Substitutions in a nanobody against a DUF4224 domain-containing protein

The starting design is a nanobody (VHH) modelled against a DUF4224 domain-containing protein from Myxococcia. It sits on a mostly helical surface, which it meets with its CDR3 loop and one face of its framework. All structures and outcomes here are computed predictions, and none comes from an experiment.

Target sequence: MATLDQIDEAFNANFRQRSGPRQRAKLEALGQGNYRATYDGEKTEFPVREGATEMQLPGITRDPAMRLWEAVRKKRG

Starting design: QVQLQESGGGTVQPGGSLKLSCSAAPESFRSLYLMGWFRQAPGQEREFVAGINLRSGSTYYADSVKGRFTISRDNAMNAVYLQMNSVKAEDTAVYYCAAYRYVYIDGGPLFDAYWGQGTQVTVSS

The predicted pose of the binder on its target:
């Protein structure tokens, strides 16, 4: 079962690709397999299905990470 | 950052074979920790297929491909390969090369993820 730390690592591995090497979104668990990532006042929420393995996390977290970056980029114009 | 070059996709009959390649520039390749392949069918999340730890040589496979697919590396060519044997209709997808690179920033190691553009594999009867 994937841990918050593993989800955080995978999410931010994707997020830093767009946001830059020193940028880190804050990850928190919302319960019931749902997570929130926050950066620069923007947020996105996403599920991680029960039974997801660590090796699957890069694929699961890619789209949420891109959505968060798009929200941040749009805000900054 | 890291640019990944994918090749080898195409159409293959059920039971057939196909080999995918993914390469990077030499200096980029040396910095990579893990390389592998994910696949995505329409409406699905990117599904892990196979990976290789570039430091240890350890390989990892999704249960759905074990015994049929083999991941390998060629350090001289700065590349990894996915040999797909005994392919099935459910293997139809866009295949993405992915890589994790170590970075060391403020208080310890972190990882960055890099994705290729994708190559279509179609298994048609």
């Amino acid at each position: 079962m994937a841990t918050l730390d593993q989800i955080d690592e995978a999410f931010n591995a994707n997020f830093r690709q767009r946001s830059g090497p020193r940028q880190r979104a804050k990850l928190e668990a919302l319960g019931q397999g749902n997570y929130r990532a926050t950066y620069d006042g923007e947020k996105t929420e996403f599920p991680v299905r029960e039974g997801a393995t660590e090796m699957q996390l890069p694929g699961i977290t890619r789209d949420p990470a891109m959505r968060l970056w798009e929200a941040v980029r749009k805000k900054r114009g | 950052q890291v640019q990944l070059q994918e090749s080898g996709g195409g159409t293959v009959q059920p039971g057939g074979s196909l080999k995918l390649s993914c390469s990077a520039a030499p200096e980029s390749f040396r910095s990579l920790y893990l390389m592998g392949w994910f696949r995505q069918a329409p409406g699905q999340e990117r599904e892990f297929v196979a990976g290789i730890n570039l430091r240890s040589g350890s390989t990892y496979y999704a249960d759905s491909v074990k015994g049929r697919f083999t991941i390998s590396r060629d350090n001289a060519m700065n590349a990894v390969y996915l040999q797909m044997n005994s392919v099935k209709a459910e293997d139809t997808a866009v295949y993405y090369c992915a890589a994790y690179r170590y970075v060391y920033i403020d208080g310890g190691p972190l990882f960055d993820a890099y994705w290729g553009q994708g190559t279509q594999v179609t298994v048609s009867s």

Residues are numbered sequentially along each chain, not by an antibody scheme. The binder's framework residues Phe38, Arg46, Phe48 and Trp115 cover the target helix running from Met55 to Arg62, joined by Tyr60 of CDR2 and Tyr100 of CDR3. Binder residues 110 to 115 follow a second helical stretch, from target Glu9 to Gln17. Salt bridges link binder Glu45, Asp106 and Asp112 to target Arg49, Arg22 and Arg16, respectively. Each mutant is made from the best design so far and compared with it.

1. What does Asp112Asn do in CDR3? Prediction: The mutant is expected to be a weaker binder. Asparagine is about the size of aspartate but lacks the charge that pairs with target Arg16. Losing that salt bridge is a plausible cause, although the mutant cannot be placed reliably on the target.

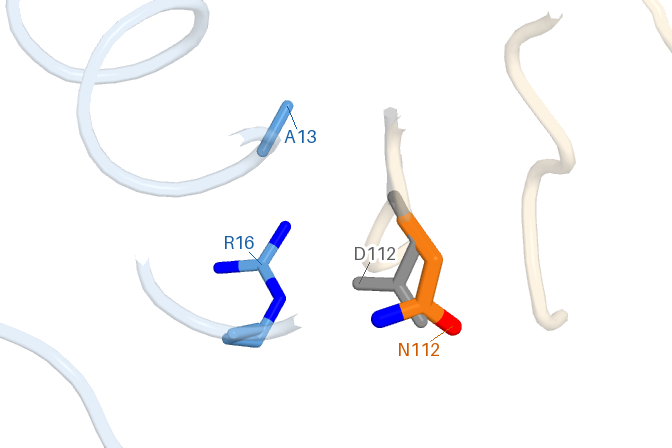
Asp112Asn is overlaid on the earlier pose near target Ala13 and Arg16, with the old side chain gray, the new one orange and target residues blue. The close-ups each come from a single predicted structure, whose polar contacts are dashed; the description keeps to bonds found in a majority of the models.

2. How does Tyr100Ser + Asp106Phe + Leu110Met fare in CDR3? Prediction: A weaker binder is expected. Tyr100 rests on target Pro58, Asp106 pairs with target Arg22, and Leu110 lies against target Arg16. The substitutions remove a ring, cancel a charge and introduce a more flexible chain, respectively. The resulting pose is uncertain, and the loss cannot be assigned to any one of them.

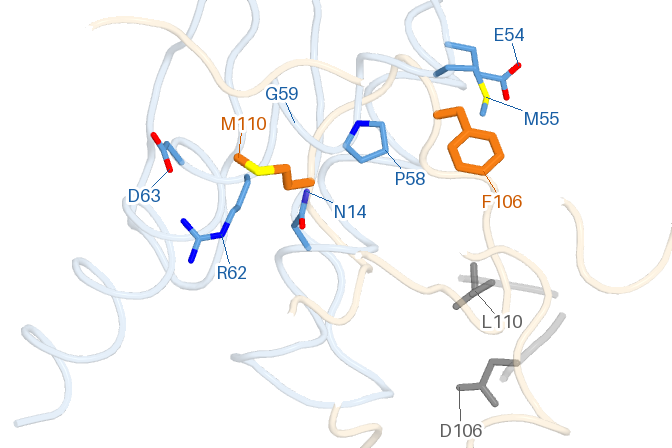
Leu110Met and Asp106Phe are overlaid on the earlier pose, with target Asn14, Glu54, Met55, Pro58, Gly59, Arg62 and Asp63.

3. What follows from Tyr60Leu in CDR2? Prediction: This is expected to be a weaker binder. Tyr60 touches target Met55, and aromatic rings often pair well with methionine's sulfur. Leucine may fail to reproduce that fit, but there is no dependable pose to confirm it.

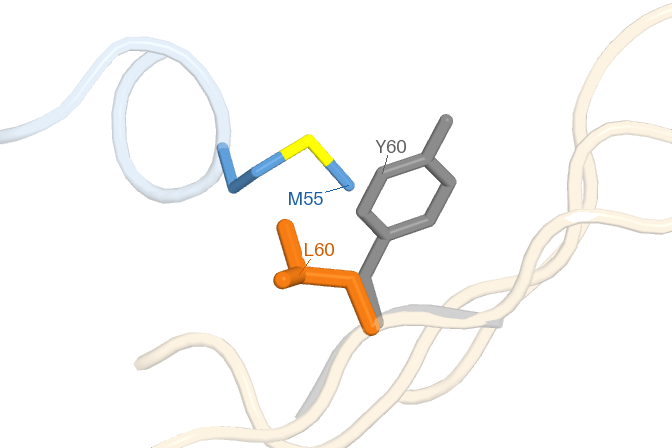
Tyr60Leu is superimposed on the earlier pose beside target Met55.

4. What about Leu32Phe in CDR1? Prediction: The mutant is expected to bind more weakly. Leu32 has no consistent contact with the target, and the placement of the larger phenylalanine is unresolved, so the contacts do not explain this result.

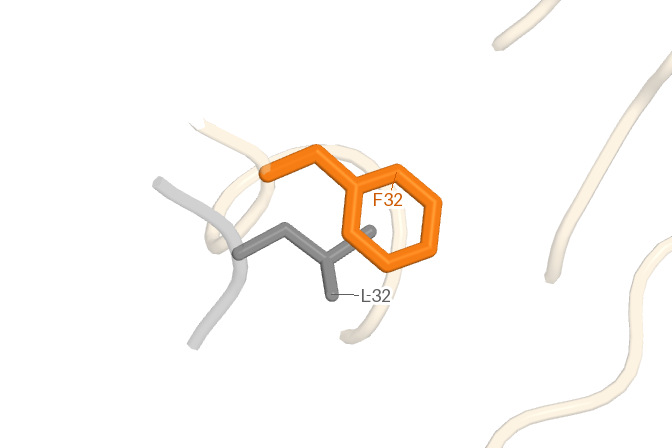
Leu32Phe is shown with no target residue near enough to draw.

5. How does Leu110Trp + Phe111Tyr + Asp112Glu in CDR3 compare? Prediction: It is expected to be a weaker binder. The original residues all engage target Arg16, through packing, a backbone hydrogen bond and a salt bridge, respectively, and Phe111 also touches target Glu9. Each replacement is larger, so crowding is possible, but the new contacts cannot be read with confidence.

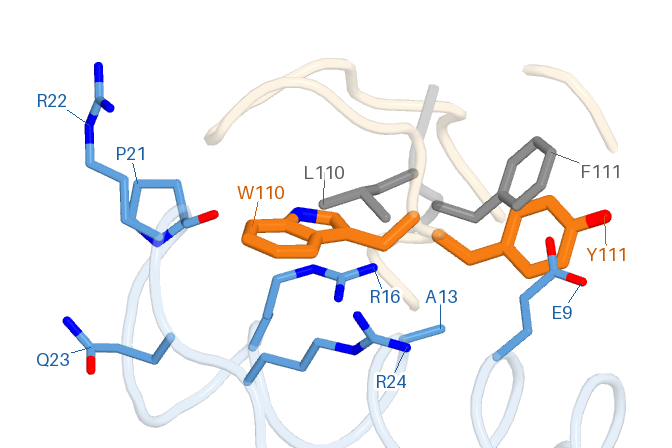
Phe111Tyr and Leu110Trp are laid onto the earlier pose among target Glu9, Ala13, Arg16, Pro21, Arg22, Gln23 and Arg24.

6. What is the effect of Phe111Ser? Prediction: The expectation is a weaker binder. Serine could in principle keep the backbone hydrogen bond to target Arg16, but it offers little surface to replace the ring against target Glu9. No reliable pose emerges, so the need for a ring is an inference.

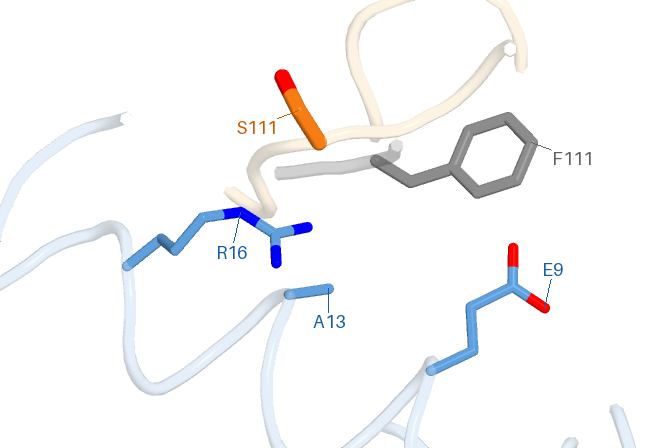
Phe111Ser is overlaid on the earlier pose with target Glu9, Ala13 and Arg16.

7. What is the effect of Leu110Ser? Prediction: The mutant is expected to be a stronger binder and becomes the best design so far. Where leucine leans on target Arg16, serine forms a hydrogen bond to target Glu9. Binder Ile105 shifts from target Pro21 to Arg16, and the salt bridge from binder Asp106 to target Arg22 disappears. A small polar group may suit this charged patch, though the rearranged loop contacts could also contribute.

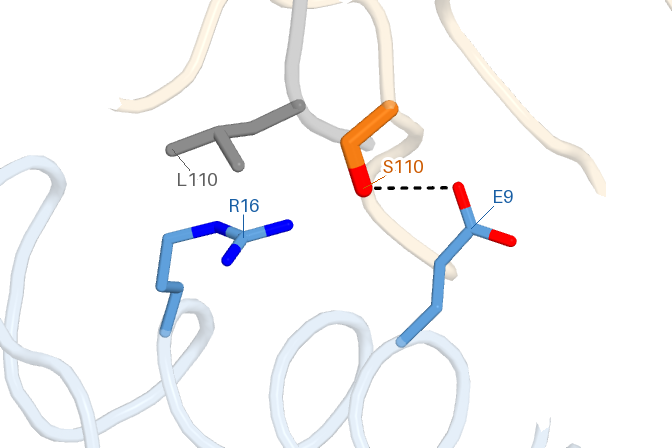
Leu110Ser is shown with target Glu9 and Arg16.

8. With Ser110 in place, what does Asp112Ser do? Prediction: A much weaker binder is expected, so Asp112 stays. In this design the aspartate pairs with target Arg16 and also touches and hydrogen-bonds to target Gln17. A shorter, neutral serine probably cannot maintain that network, and the mutant has no well-defined position on the target.

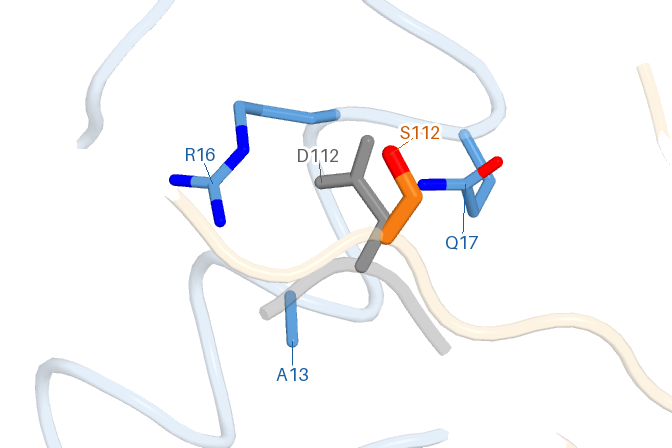
Asp112Ser is superimposed on the earlier pose near target Ala13, Arg16 and Gln17.

9. What happens with Ala98Trp at the base of CDR3? Prediction: This is expected to be a much stronger binder, and Trp98 is carried forward. Alanine makes no lasting target contact, whereas tryptophan reaches target Met55 and Pro58. Its broad ring probably fills unused space over these nonpolar side chains, extending the patch that the framework covers. The salt bridge between binder Asp106 and target Arg22 also returns.

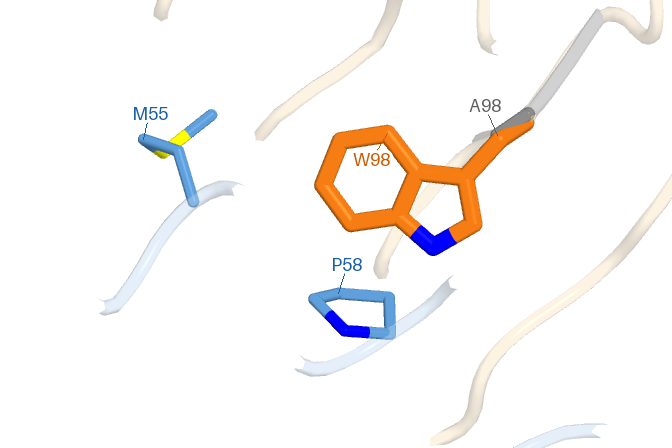
Ala98Trp is shown with target Met55 and Pro58.

10. How does Phe111Tyr fare by itself? Prediction: Binding is expected to be about the same, and Phe111 stays. Tyrosine keeps both the packing against target Glu9 and the backbone hydrogen bond to target Arg16, suggesting that either ring serves. Binder Asp106 loses its salt bridge to target Arg22 with no evident net cost.

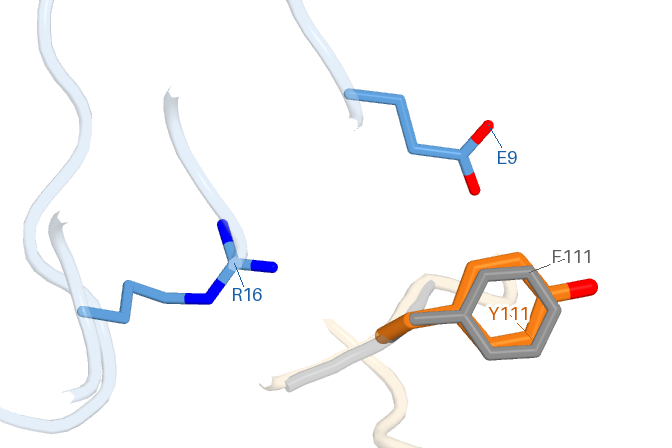
Phe111Tyr appears beside target Glu9 and Arg16.

11. What does Tyr104Leu + Asp112Ser do in CDR3? Prediction: The mutant is expected to be a stronger binder, and both substitutions are kept. Position 104 has no steady target contact before or after. Ser112 gives up the salt bridge and only grazes target Ala13 and Arg16, so the contacts do not account for the gain. Asp112Ser alone is very costly in mutant 8. Trp98 may now make the salt bridge dispensable, or Leu104 may compensate through the shape of the loop.

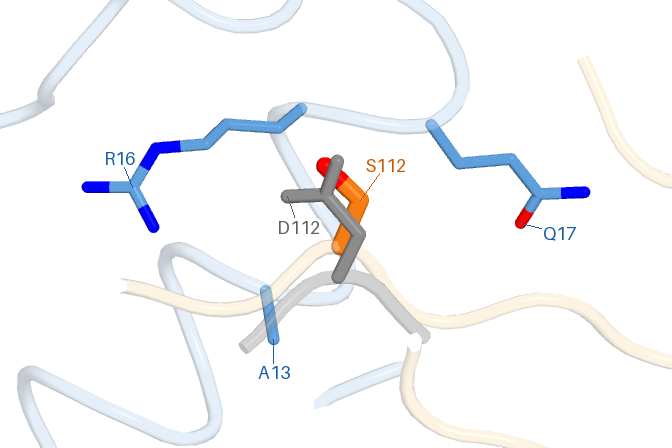
Asp112Ser is shown with target Ala13, Arg16 and Gln17.

12. What follows from Val103Pro + Ser110Phe in CDR3? Prediction: A binder of similar strength is expected, and the pair is not adopted. In the best design so far, Ser110 hydrogen-bonds to target Arg16, and phenylalanine replaces that bond with packing on the same residue. Neither valine nor proline at 103 holds a target contact, while binder Asp106 gains a backbone hydrogen bond to target Arg22.

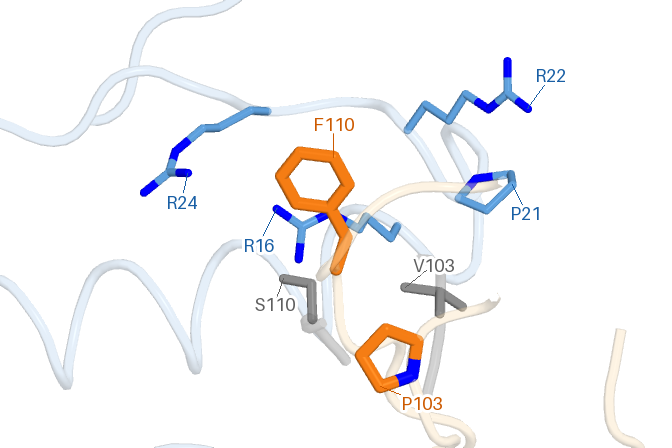
Ser110Phe and Val103Pro appear with target Arg16, Pro21, Arg22 and Arg24.

13. What does Ser110Phe do alone? Prediction: Expected binding is essentially unchanged, so Ser110 remains. The hydrogen bond to target Arg16 again gives way to packing. Arginine offers both hydrogen-bond donors and a flat face for a ring, and the two interactions may be worth about the same here.

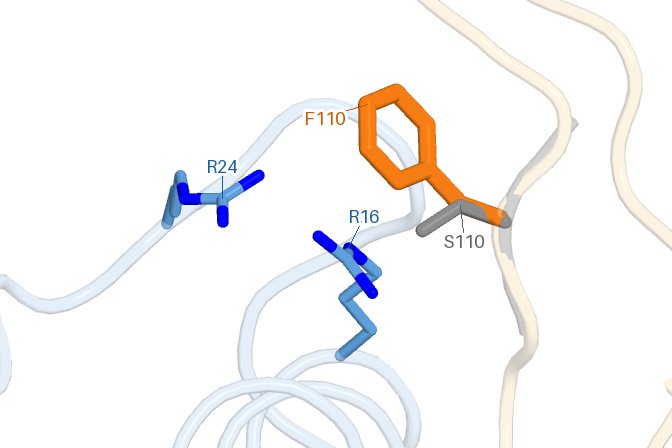
Ser110Phe is shown beside target Arg16 and Arg24.

14. How does Tyr60Asn + Val103Pro compare? Prediction: It is expected to bind about as well, leaving the best design so far unchanged. Tyr60 no longer has a consistent target contact by this stage, which may explain why replacing it is tolerated here but not in mutant 3. Asn60 just brushes target Met55, binder Trp98 loses its contact with that methionine, and position 103 still has no steady partner.

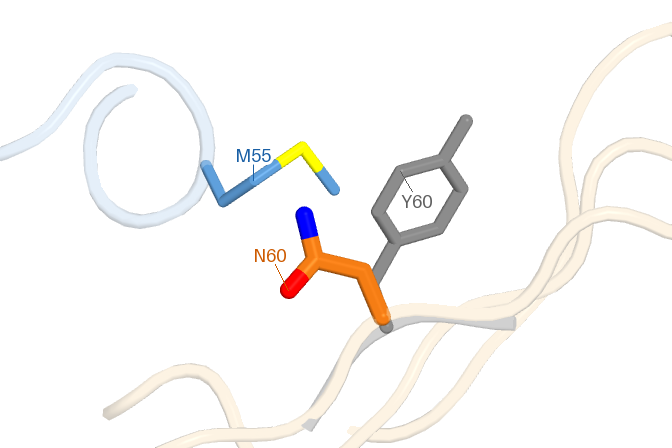
Tyr60Asn appears next to target Met55.

15. What about Tyr60Asn + Val103Pro + Ser110Phe? Prediction: The mutant is expected to be neither a stronger nor a weaker binder and is not kept. Asn60 skims target Met55, Pro103 makes no regular contact, and position 110 trades its hydrogen bond for packing on target Arg16. Changes that are neutral in smaller sets remain neutral together.

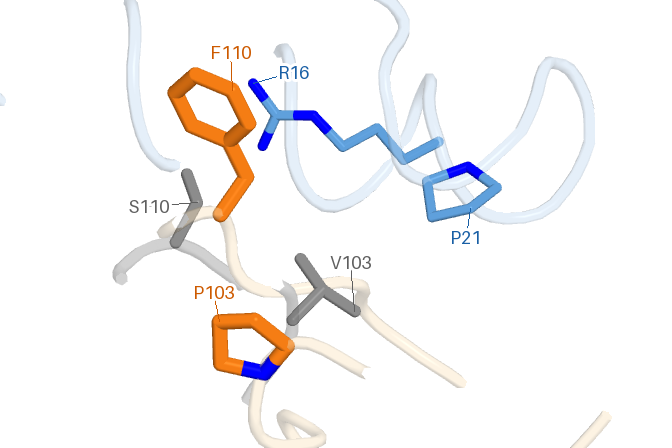
Ser110Phe and Val103Pro are shown with target Arg16 and Pro21.

16. What about Leu54Trp + Val103Pro + Ser110Phe? Prediction: A stronger binder is expected, and all three substitutions are carried forward. Pro103 now rests on target Pro21, and Phe110 lies against target Arg16 in place of serine's hydrogen bond. Binder Phe111 gains packing on target Ala13, as does binder Ser112 on target Arg16. Only Leu54Trp, in CDR2, separates this from mutant 12, so it appears to tip the balance in this combination. Neither residue at 54 steadily touches the target, which suggests an indirect effect, perhaps on how CDR3 sits.

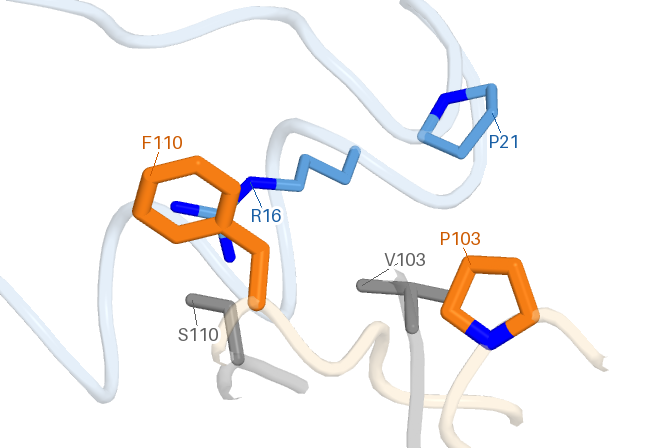
Ser110Phe and Val103Pro appear alongside target Arg16 and Pro21.

17. What happens with Trp98Ala + Phe110Leu? Prediction: The mutant is expected to be a much weaker binder and is set aside. Restoring these starting residues removes the tryptophan ring from target Met55 and Pro58 and the phenyl ring from target Arg16, and the pose becomes uncertain. Mutant 9 makes the loss of Trp98 a likely contributor, but leucine at 110 also compares poorly with serine in mutant 7, and the two effects are not separated here.

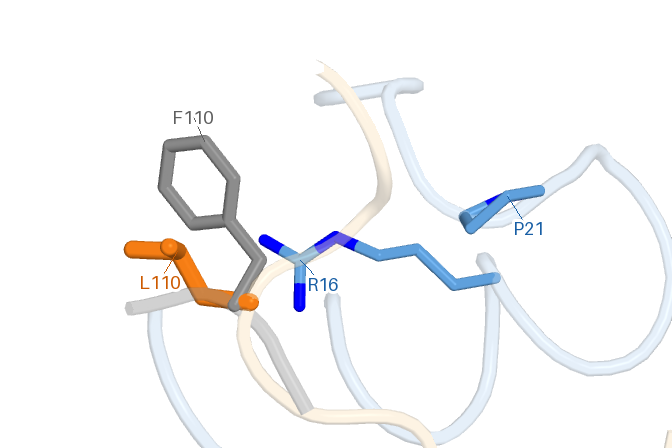
Phe110Leu is overlaid on the earlier pose with target Arg16 and Pro21.

The best design overall is mutant 16, which is expected to be a much stronger binder than the starting design and has a confidently predicted interface. Relative to the start, it carries Leu54Trp + Ala98Trp + Val103Pro + Tyr104Leu + Leu110Phe + Asp112Ser.

Final design: QVQLQESGGGTVQPGGSLKLSCSAAPESFRSLYLMGWFRQAPGQEREFVAGINWRSGSTYYADSVKGRFTISRDNAMNAVYLQMNSVKAEDTAVYYCWAYRYPLIDGGPFFSAYWGQGTQVTVSS

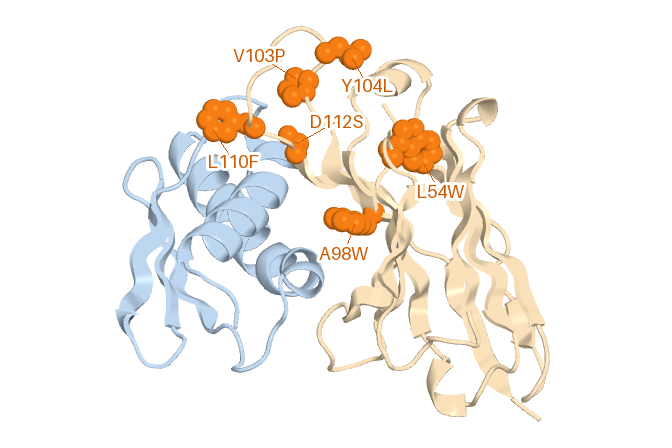
The whole final complex is shown with the target pale blue, the binder pale orange and the side chains that differ from the start as orange spheres.

What does this target want from a binder? The predictions favor aromatic cover over target Met55, Pro58 and Gly59. The clearest evidence is for tryptophan at binder position 98, which joins Phe38, Phe48, Tyr100 and Trp115 on this patch. The salt bridge from binder Glu45 to target Arg49 and the backbone hydrogen bond from binder Ala113 to target Ala13 appear in both the starting and final designs, though no substitution tests them.

Around target Glu9, Ala13 and Arg16, the predictions favor an aromatic ring at binder position 111, and serine or phenylalanine rather than leucine at 110. Binder Pro103 and Asp106 meet the target loop at Pro21 and Arg22, but Pro103 and Phe110 come with a gain only when Trp54 is present.

The predictions argue against alanine at binder position 98, serine at 111, phenylalanine at 32, and enlarging 110 to 112 all at once. Binder Asp112 and Tyr60 depend on context: replacing them weakens predicted binding in the early designs and is tolerated only in later combinations that include Trp98.